# Reading a nanobody interface, one substitution at a time

The target is a virulence factor domain-containing protein from Alphaproteobacteria, or possibly one domain of it.

Target sequence: MQVTIIYWRDIPSQVVSGTGRKKSKIMLSDRFQEAIDMAAMRDKSHESSDYLEGWRKENLSEFDETAEDITASVASGLEAKFDDELLRSFVTNGGWETR

The site spans helices, strands and loops. It offers an acidic helical stretch (D30, E34, D37), hydrophobic and aromatic side chains (M27, M41, Y51, L52, W55), the polar strand residues Q14 and K25, and a loop from H46 to S48.

The binder is a nanobody of 113 residues, which starts as: QVQLVESGGGLVQPGRSLRLSCAASGYISPRLARAWYRQAPGKQRELVASILFLGGTYYADSVKGRFTISRDNGKNTVYLQMNSLKPEDTAVYYCNVPADDYWGQGTQVTVSS

Computed backbone of the complex, before any changes:
């Protein structure tokens, strides 16, 4: 089972697993989309096509669990990793982890 | 099944207005950014307007002051109000969800006498 994390720059937004008929998808909590918006507005990328170019996908290793179990586990890990302080630091850095 | 359904296109005279709508299925989160693109015959698809989750907007220079993007998250719908239409606005207009790379089938707008 393939797991994909959808990011805007380095801020995660969604976790998707499976393909075609067996997709599972979890939107992370609203604070992630809020952070993405604030980062985009802070460096003015929302005023150009740069915002749209920030979206990217990261494919993780395959897993043996069901699509729903994997998606929930990865999403829970991301929610725990990105506390509000970490998200604010990404916002201050234009959506990037470094620089 | 995921769908973006555009409506509101048509044939209008220069100087008139149209309002485009794009309804999204429940699978597409109402919290994601939305965009309108257009593509005229023989040209590349171009970004026209976008709106972020918190309401920040972008407009291409060619449409600033004439077009307004808005959203109704309760209906999971985004709108493009198109005023003072010009012949160069003639194109197929596409609704897009950038995060998911989902596209509608497009709606034709033709501005001609």
């Amino acid at each position: 089972m393939q797991v994909t994390i959808i990011y805007w720059r380095d801020i995660p937004s969604q976790v998707v697993s499976g393909t075609g008929r067996k997709k599972s998808k979890i939107m992370l909590s609203d604070r992630f989309q809020e952070a993405i918006d604030m980062a985009a507005m802070r460096d003015k990328s929302h005023e150009s096509s740069d915002y749209l170019e920030g979206w990217r996908k990261e494919n993780l290793s395959e897993f043996d669990e069901t699509a729903e179990d994997i998606t929930a586990s990865v999403a829970s890990g991301l929610e725990a990793k990105f506390d509000d302080e970490l998200l604010r630091s990404f916002v201050t850095n234009g959506g990037w982890e470094t620089r | 099944q995921v769908q973006l359904v555009e409506s509101g296109g048509g044939l209008v005279q220069p100087g008139r207005s149209l309002r485009l709508s794009c309804a999204a299925s429940g699978y597409i989160s109402p919290r994601l950014a939305r965009a309108w693109y257009r593509q005229a015959p023989g040209k590349q698809r171009e970004l026209v307007a976008s709106i972020l989750f918190l309401g920040g907007t972008y407009y291409a220079d060619s449409v600033k002051g004439r077009f307004t993007i808005s959203r109704d998250n309760g209906k999971n719908t985004v709108y493009l109000q198109m005023n003072s239409l010009k012949p160069e606005d003639t194109a197929v207009y596409y609704c897009n969800v950038p995060a998911d790379d989902y596209w509608g089938q497009g709606t034709q707008v033709t501005v001609s006498s």

Numbering is sequential along each chain and follows no antibody scheme. Both chains have an L52, so watch which is meant. Every structure and outcome here comes from computational prediction, and real binding may differ. Each candidate is made from, and compared with, the best design so far, which we call the baseline.

## 1. L52P

Q: To begin with a basic question, what does L52P do to affinity for the target?

A: It is predicted to reduce it sharply. The binder's L52, in CDR2, nestles against target D37, M41, H46 and Y51. With proline there, the binder cannot be placed reliably, so we have no new contacts to read. Proline is shorter and constrains the backbone, and either property could be responsible. We keep the starting design.

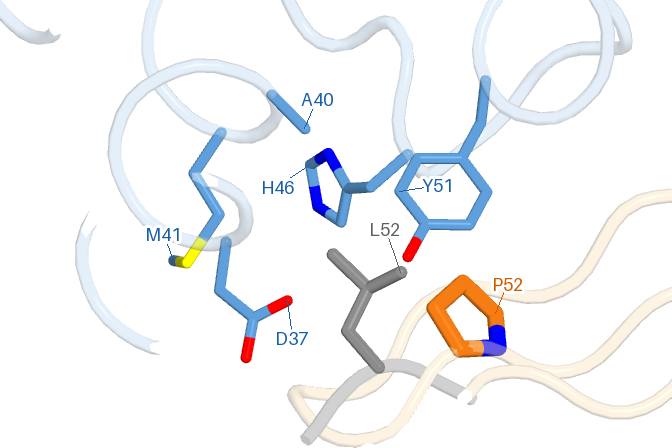
L52P is shown with the old side chain in gray, the new one in orange, and target D37, A40, M41, H46 and Y51 in blue. Each close-up shows one of several predicted models, with close polar atoms joined by dashes; the description keeps to bonds found in a majority of the models.

## 2. A99R

Q: Does A99R cost us anything in binding?

A: Yes, some predicted binding is lost. In CDR3, A99 rests against target W55. Arginine keeps that contact, reaches target S13, Q14 and M27, and hydrogen-bonds to Q14, while binder Y58 adds contacts with target H46 and E47. But binder D100 loses its own hydrogen bond to Q14, and binder Y27 and R31 lose their packing against target K25 and D30, respectively. The long side chain may displace more useful interactions than it supplies. Alanine stays.

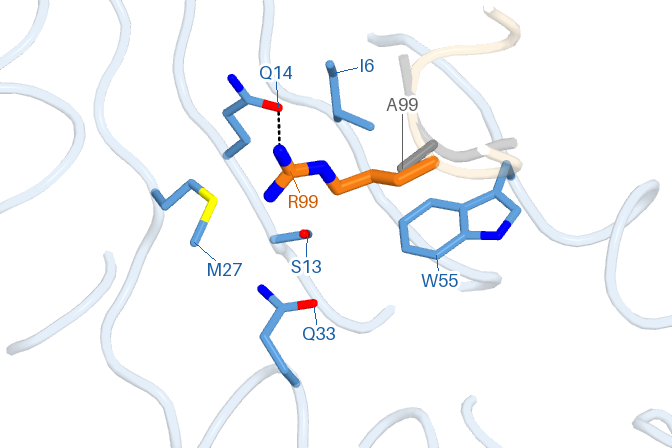
A99R is shown with target I6, S13, Q14, M27, Q33 and W55.

## 3. Y58G

Q: Should Y58G be considered a gain-of-binding variant?

A: Yes, it is predicted to gain binding. Y58, in CDR2, leans on target E47, whereas glycine only grazes target H46 and E47. Now look at the neighbours: binder L47 settles against target E47 and S48, and binder S50 hydrogen-bonds to the backbone of target H46. Removing the ring plausibly lets this loop come closer to the nanobody. Binder Y27 and P98 lose contact with target K25 and L52, respectively, but the trade appears worthwhile. Y58G joins the baseline.

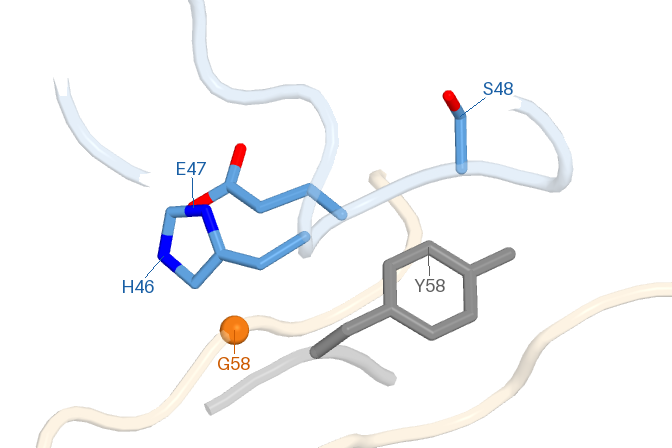
Y58G is shown with target H46, E47 and S48.

## 4. L52Y

Q: Would L52Y leave the nanobody binding any differently from the baseline?

A: Yes, far more weakly, by prediction. Leucine's fit against target D37, M41, H46 and Y51 gives way to a complex too uncertain to interpret. Tyrosine offers plenty of hydrophobic surface, but its rigid ring and hydroxyl are probably too much for this space. The baseline stands.

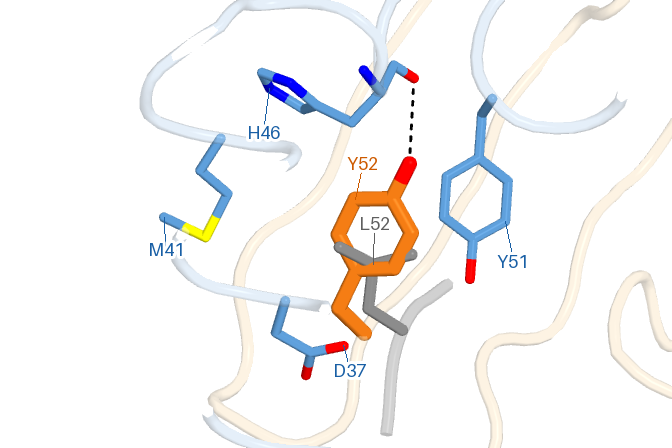
L52Y is shown with target D37, M41, H46 and Y51.

## 5. P98Q

Q: Can you tell me whether P98Q affects how the binder binds?

A: It doesn't appear to: predicted binding is about the same. In the baseline, P98 of CDR3 lies against target Y51 and W55. Glutamine keeps Y51, gives up W55 and hydrogen-bonds to the backbone of target L52. Binder R31 also gains a hydrogen bond to the backbone of target L28. Gains and losses may simply cancel, and we retain proline.

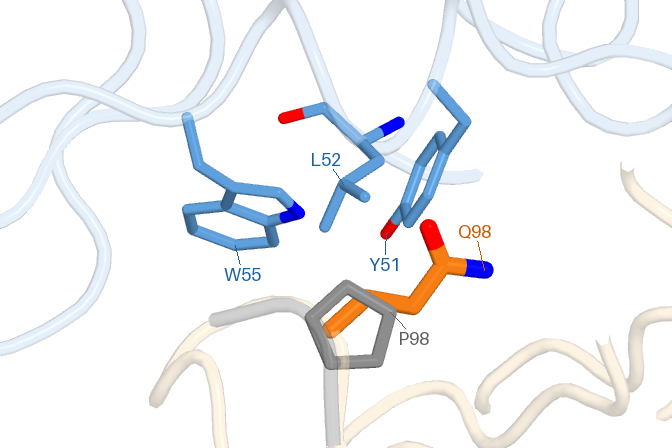
P98Q is shown with target Y51, L52 and W55.

## 6. L52E

Q: What does L52E do to affinity?

A: It greatly reduces the computed affinity, and no dependable bound arrangement emerges. Consider what surrounds the binder's leucine: target M41, H46, Y51 and the acidic D37. Glutamate would probably bury a negative charge beside another while giving up hydrophobic contact. Leucine stays.

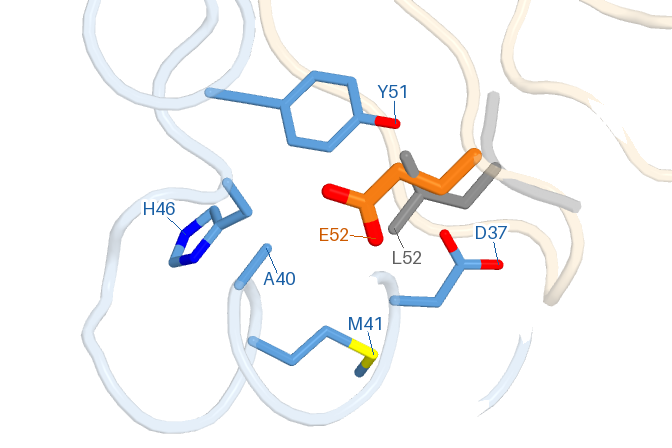
L52E is shown with target D37, A40, M41, H46 and Y51.

## 7. G58S

Q: Is there any cost in binding with G58S?

A: Yes, modelled binding falls. Where glycine hardly meets target H46 and E47, serine contacts both and hydrogen-bonds to the H46 backbone. Binder Y27 and P98 also regain target K25 and L52, respectively. Yet the contacts that binder L47 and S50 make with the target loop disappear. They are also missing with tyrosine here, which suggests that even a small side chain obstructs the closer fit. We keep glycine.

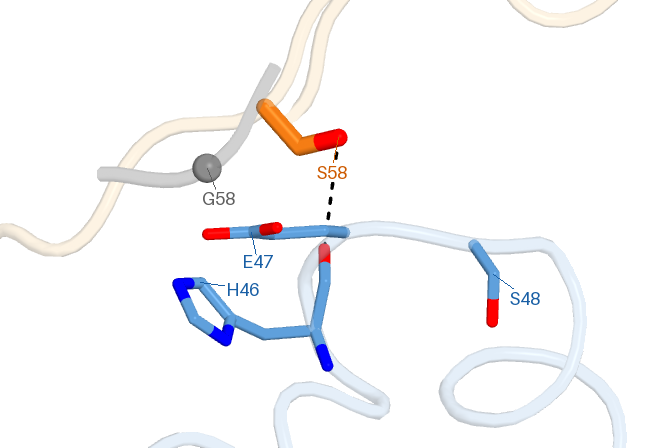
G58S is shown with target H46, E47 and S48.

## 8. A99P

Q: Should we count A99P as a gain-of-binding variant?

A: No, it is predicted to lose a great deal. Proline touches target W55 as alanine does, and binder R31 gains contacts with target Q33 and E34, including a salt bridge to the latter. However, binder L47 and S50 let go of the target's H46 to S48 loop. A second consecutive proline may reshape CDR3 and shift how the whole nanobody sits. The substitution is dropped.

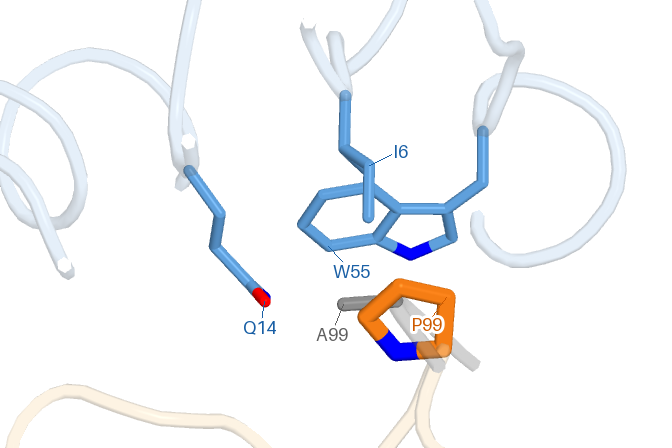
A99P is shown with target I6, Q14 and W55.

## 9. L52I

Q: Would the L52I candidate bind any differently from the baseline?

A: Yes, it is expected to bind more weakly. Isoleucine meets the same target residues as leucine: D37, M41, H46 and Y51. The differences lie elsewhere. Binder T57 loses its backbone hydrogen bond to target H46, and target E47 loses both its contact with binder L47 and its salt bridge with binder K64. A new backbone hydrogen bond from binder Y27 to target K25 does not compensate. Branching nearer the backbone may nudge CDR2 out of line with the target loop, so leucine remains.

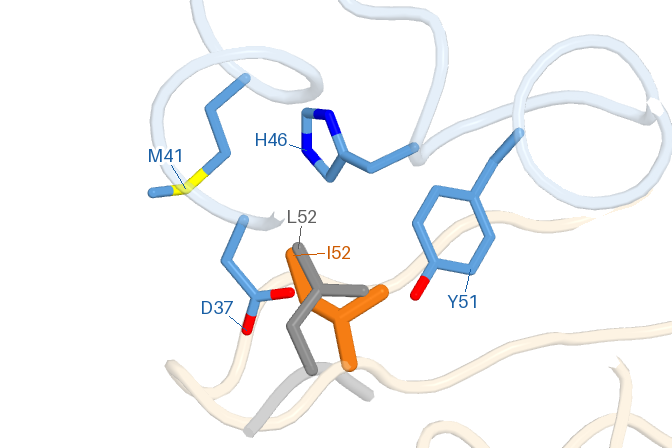
L52I is shown with target D37, M41, H46 and Y51.

## 10. Y59F

Q: Tell me, does Y59F affect binding?

A: Apparently not, as the prediction is essentially unchanged. Y59, in CDR2, only brushes target E47, and phenylalanine does likewise. The hydroxyl seems to contribute little. With nothing gained, the baseline keeps tyrosine.

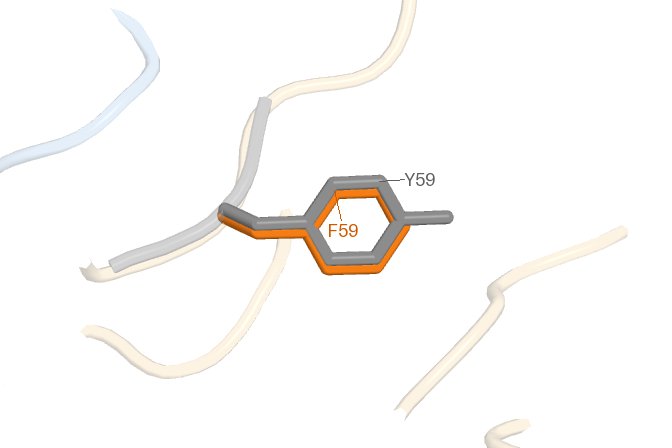
Y59F is shown, with no target residue close enough to be drawn.

## 11. P98R

Q: Another simple question: what does P98R do to affinity?

A: It lowers predicted affinity substantially. Proline lies against target Y51 and W55, while arginine contacts target L52 and W55 and leaves Y51. Recall that glutamine keeps Y51 and is tolerated. Losing that contact, or bringing a long, charged side chain into a hydrophobic patch, may explain the difference. Proline stays.

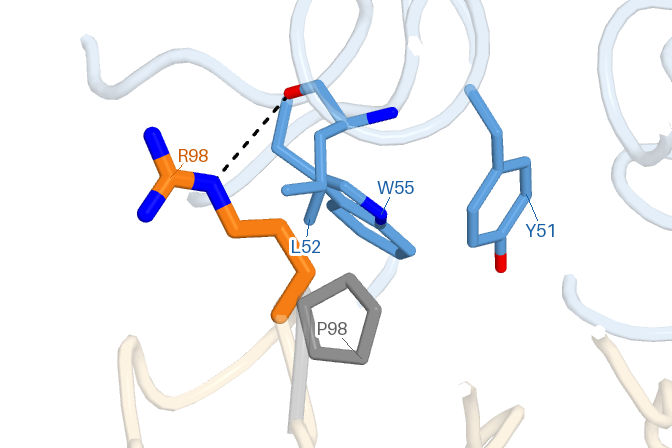
P98R is shown with target Y51, L52 and W55.

## 12. D100N

Q: Does D100N cost us any binding?

A: No, predicted binding holds. D100, in CDR3, hydrogen-bonds to target Q14 and forms a salt bridge with target K25. Asparagine, similar in shape but neutral, keeps only the hydrogen bond. The salt bridge therefore seems to add little, as is common when water competes for the charges. The baseline is unchanged.

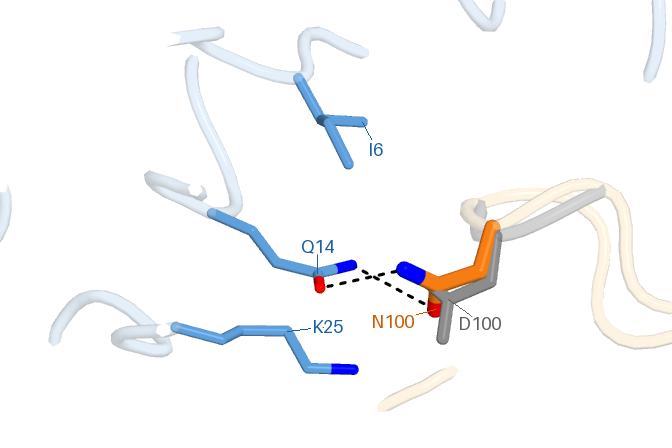
D100N is shown with target I6, Q14 and K25.

## 13. N96V

Q: Does N96V qualify as a gain-of-binding variant?

A: Yes, computed binding improves. N96, at the start of CDR3, makes only glancing contact with target L52, and valine has no consistent contact with the target. Elsewhere, binder R31 gains a hydrogen bond to the backbone of target L28, but that bond also appears with P98Q without a net benefit. The contacts thus leave the gain largely unexplained. Valine suits strand conformations and might steady the base of the loop. N96V joins Y58G in the baseline.

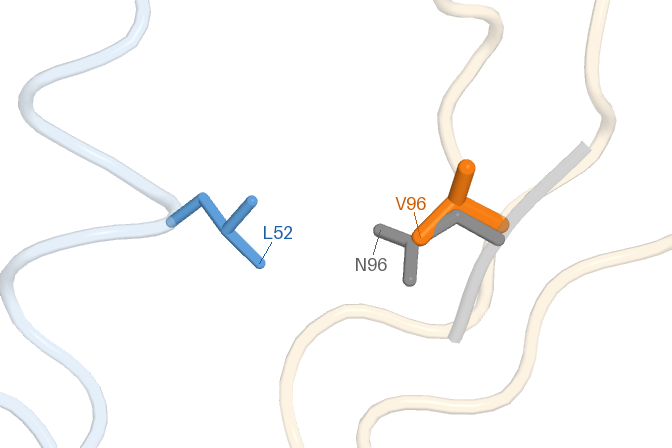
N96V is shown with target L52.

## 14. Y59W

Q: Would Y59W make the nanobody bind any differently?

A: Yes, more weakly in the prediction. Tryptophan, like tyrosine, scarcely reaches target E47, so the contacts offer no explanation. The larger ring may fit poorly against the nanobody itself. We keep tyrosine.

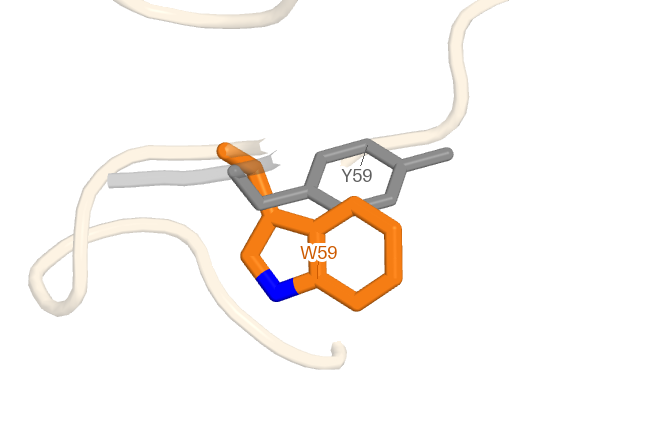
Y59W is shown, with no target residue near enough to appear.

## 15. L52V

Q: Can you say whether L52V affects binding?

A: It seems to: modelled binding weakens severely. Valine still touches target D37 but no longer reaches M41, H46 or Y51, and binder R31 loses its hydrogen bond to the backbone of target L28. Valine branches early, like isoleucine, and is also a carbon smaller, so it probably leaves the space underfilled. Leucine is retained.

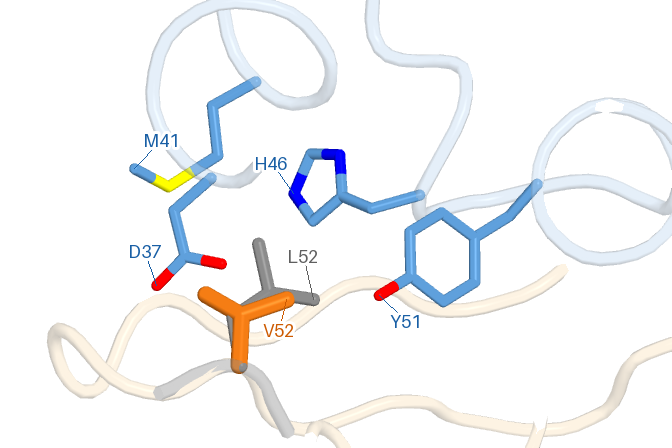
L52V is shown with target D37, M41, H46 and Y51.

## 16. Y59G

Q: What happens to affinity with Y59G?

A: It is predicted to fall. Glycine and tyrosine both make only marginal contact with target E47, so the interface does not tell us why. Since phenylalanine is tolerated and tryptophan is not, a medium-sized ring may support the binder's local structure. The baseline stays as it is.

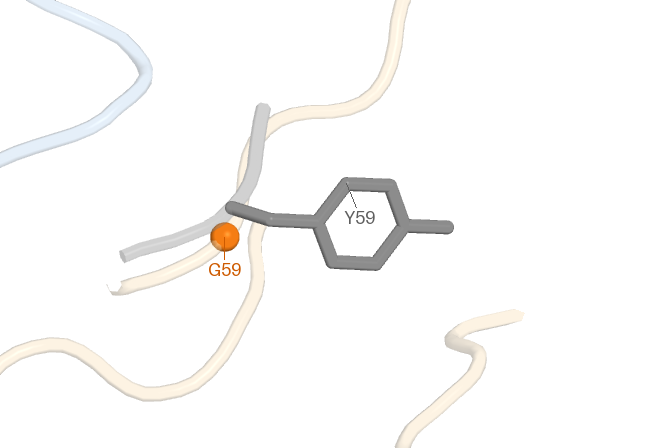
Y59G is shown, with no target residue within drawing range.

## 17. F53W

Q: Do we give up any binding with F53W?

A: Yes, a loss is predicted. F53, in CDR2, lies along target D30, Q33 and E34, with a backbone hydrogen bond to target D37. Tryptophan preserves all of this, so the contacts alone do not account for the result. Its extra bulk finds no new partner and may sit less comfortably on the helix. Phenylalanine stays.

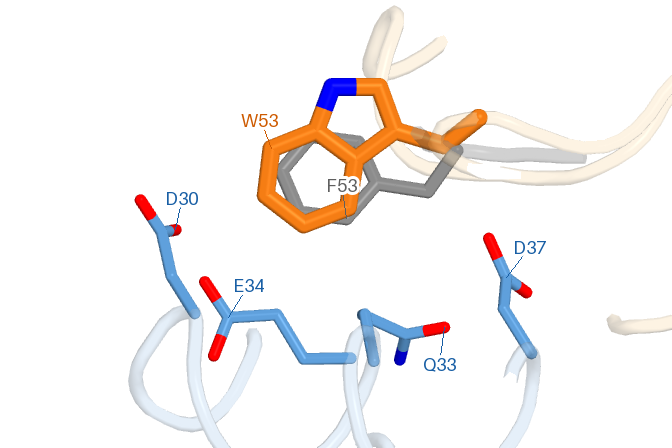
F53W is shown with target D30, Q33, E34 and D37.

## What this target wants from a binder

The best design overall carries Y58G and N96V. Its predicted binding is far better than that of the starting design, and its interface is modelled with confidence.

Final sequence: QVQLVESGGGLVQPGRSLRLSCAASGYISPRLARAWYRQAPGKQRELVASILFLGGTGYADSVKGRFTISRDNGKNTVYLQMNSLKPEDTAVYYCVVPADDYWGQGTQVTVSS

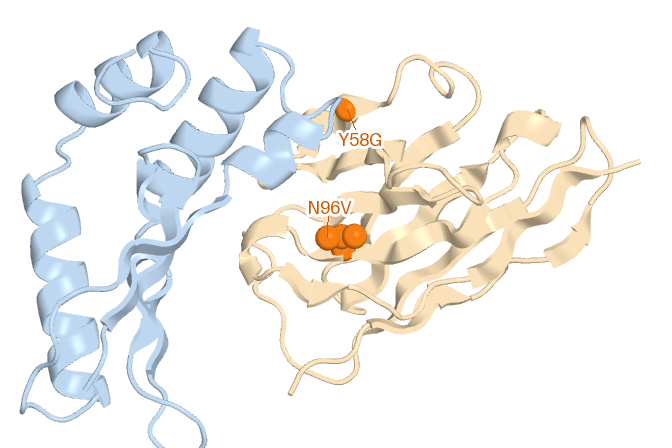
The whole final complex is shown with the target in pale blue, the binder in pale orange, and the side chains that differ from the start as orange spheres.

Above all, the predictions favor leucine at binder position 52, set against target D37, M41, H46 and Y51. Isoleucine does worse there, and valine, proline, tyrosine and glutamate do far worse. Next door, binder F53 and L54 hold target D37 through backbone hydrogen bonds, with phenylalanine preferred to tryptophan at 53.

Facing the target's H46 to S48 loop, they favor glycine at binder position 58, apparently leaving room for binder L47 and S50 to engage alongside T57 and K64. Position 59 does best with tyrosine or phenylalanine and position 96 with valine, although neither position has much direct contact with the target.

In CDR3, they favor proline or glutamine at 98 against target Y51, a small alanine at 99 against target W55, and aspartate or asparagine at 100 to hydrogen-bond with target Q14. Other contacts remain untested by substitution, including CDR1 against target M27, L28, D30 and Y51, and the binder's framework Y37 and W103 against target L52.

Finally, the predictions argue against serine or tyrosine at binder position 58, glycine or tryptophan at 59, arginine at 98 or 99, and proline at 99. They favor side chains that fit while leaving their neighbours' contacts intact, even over ones that touch more of the target themselves.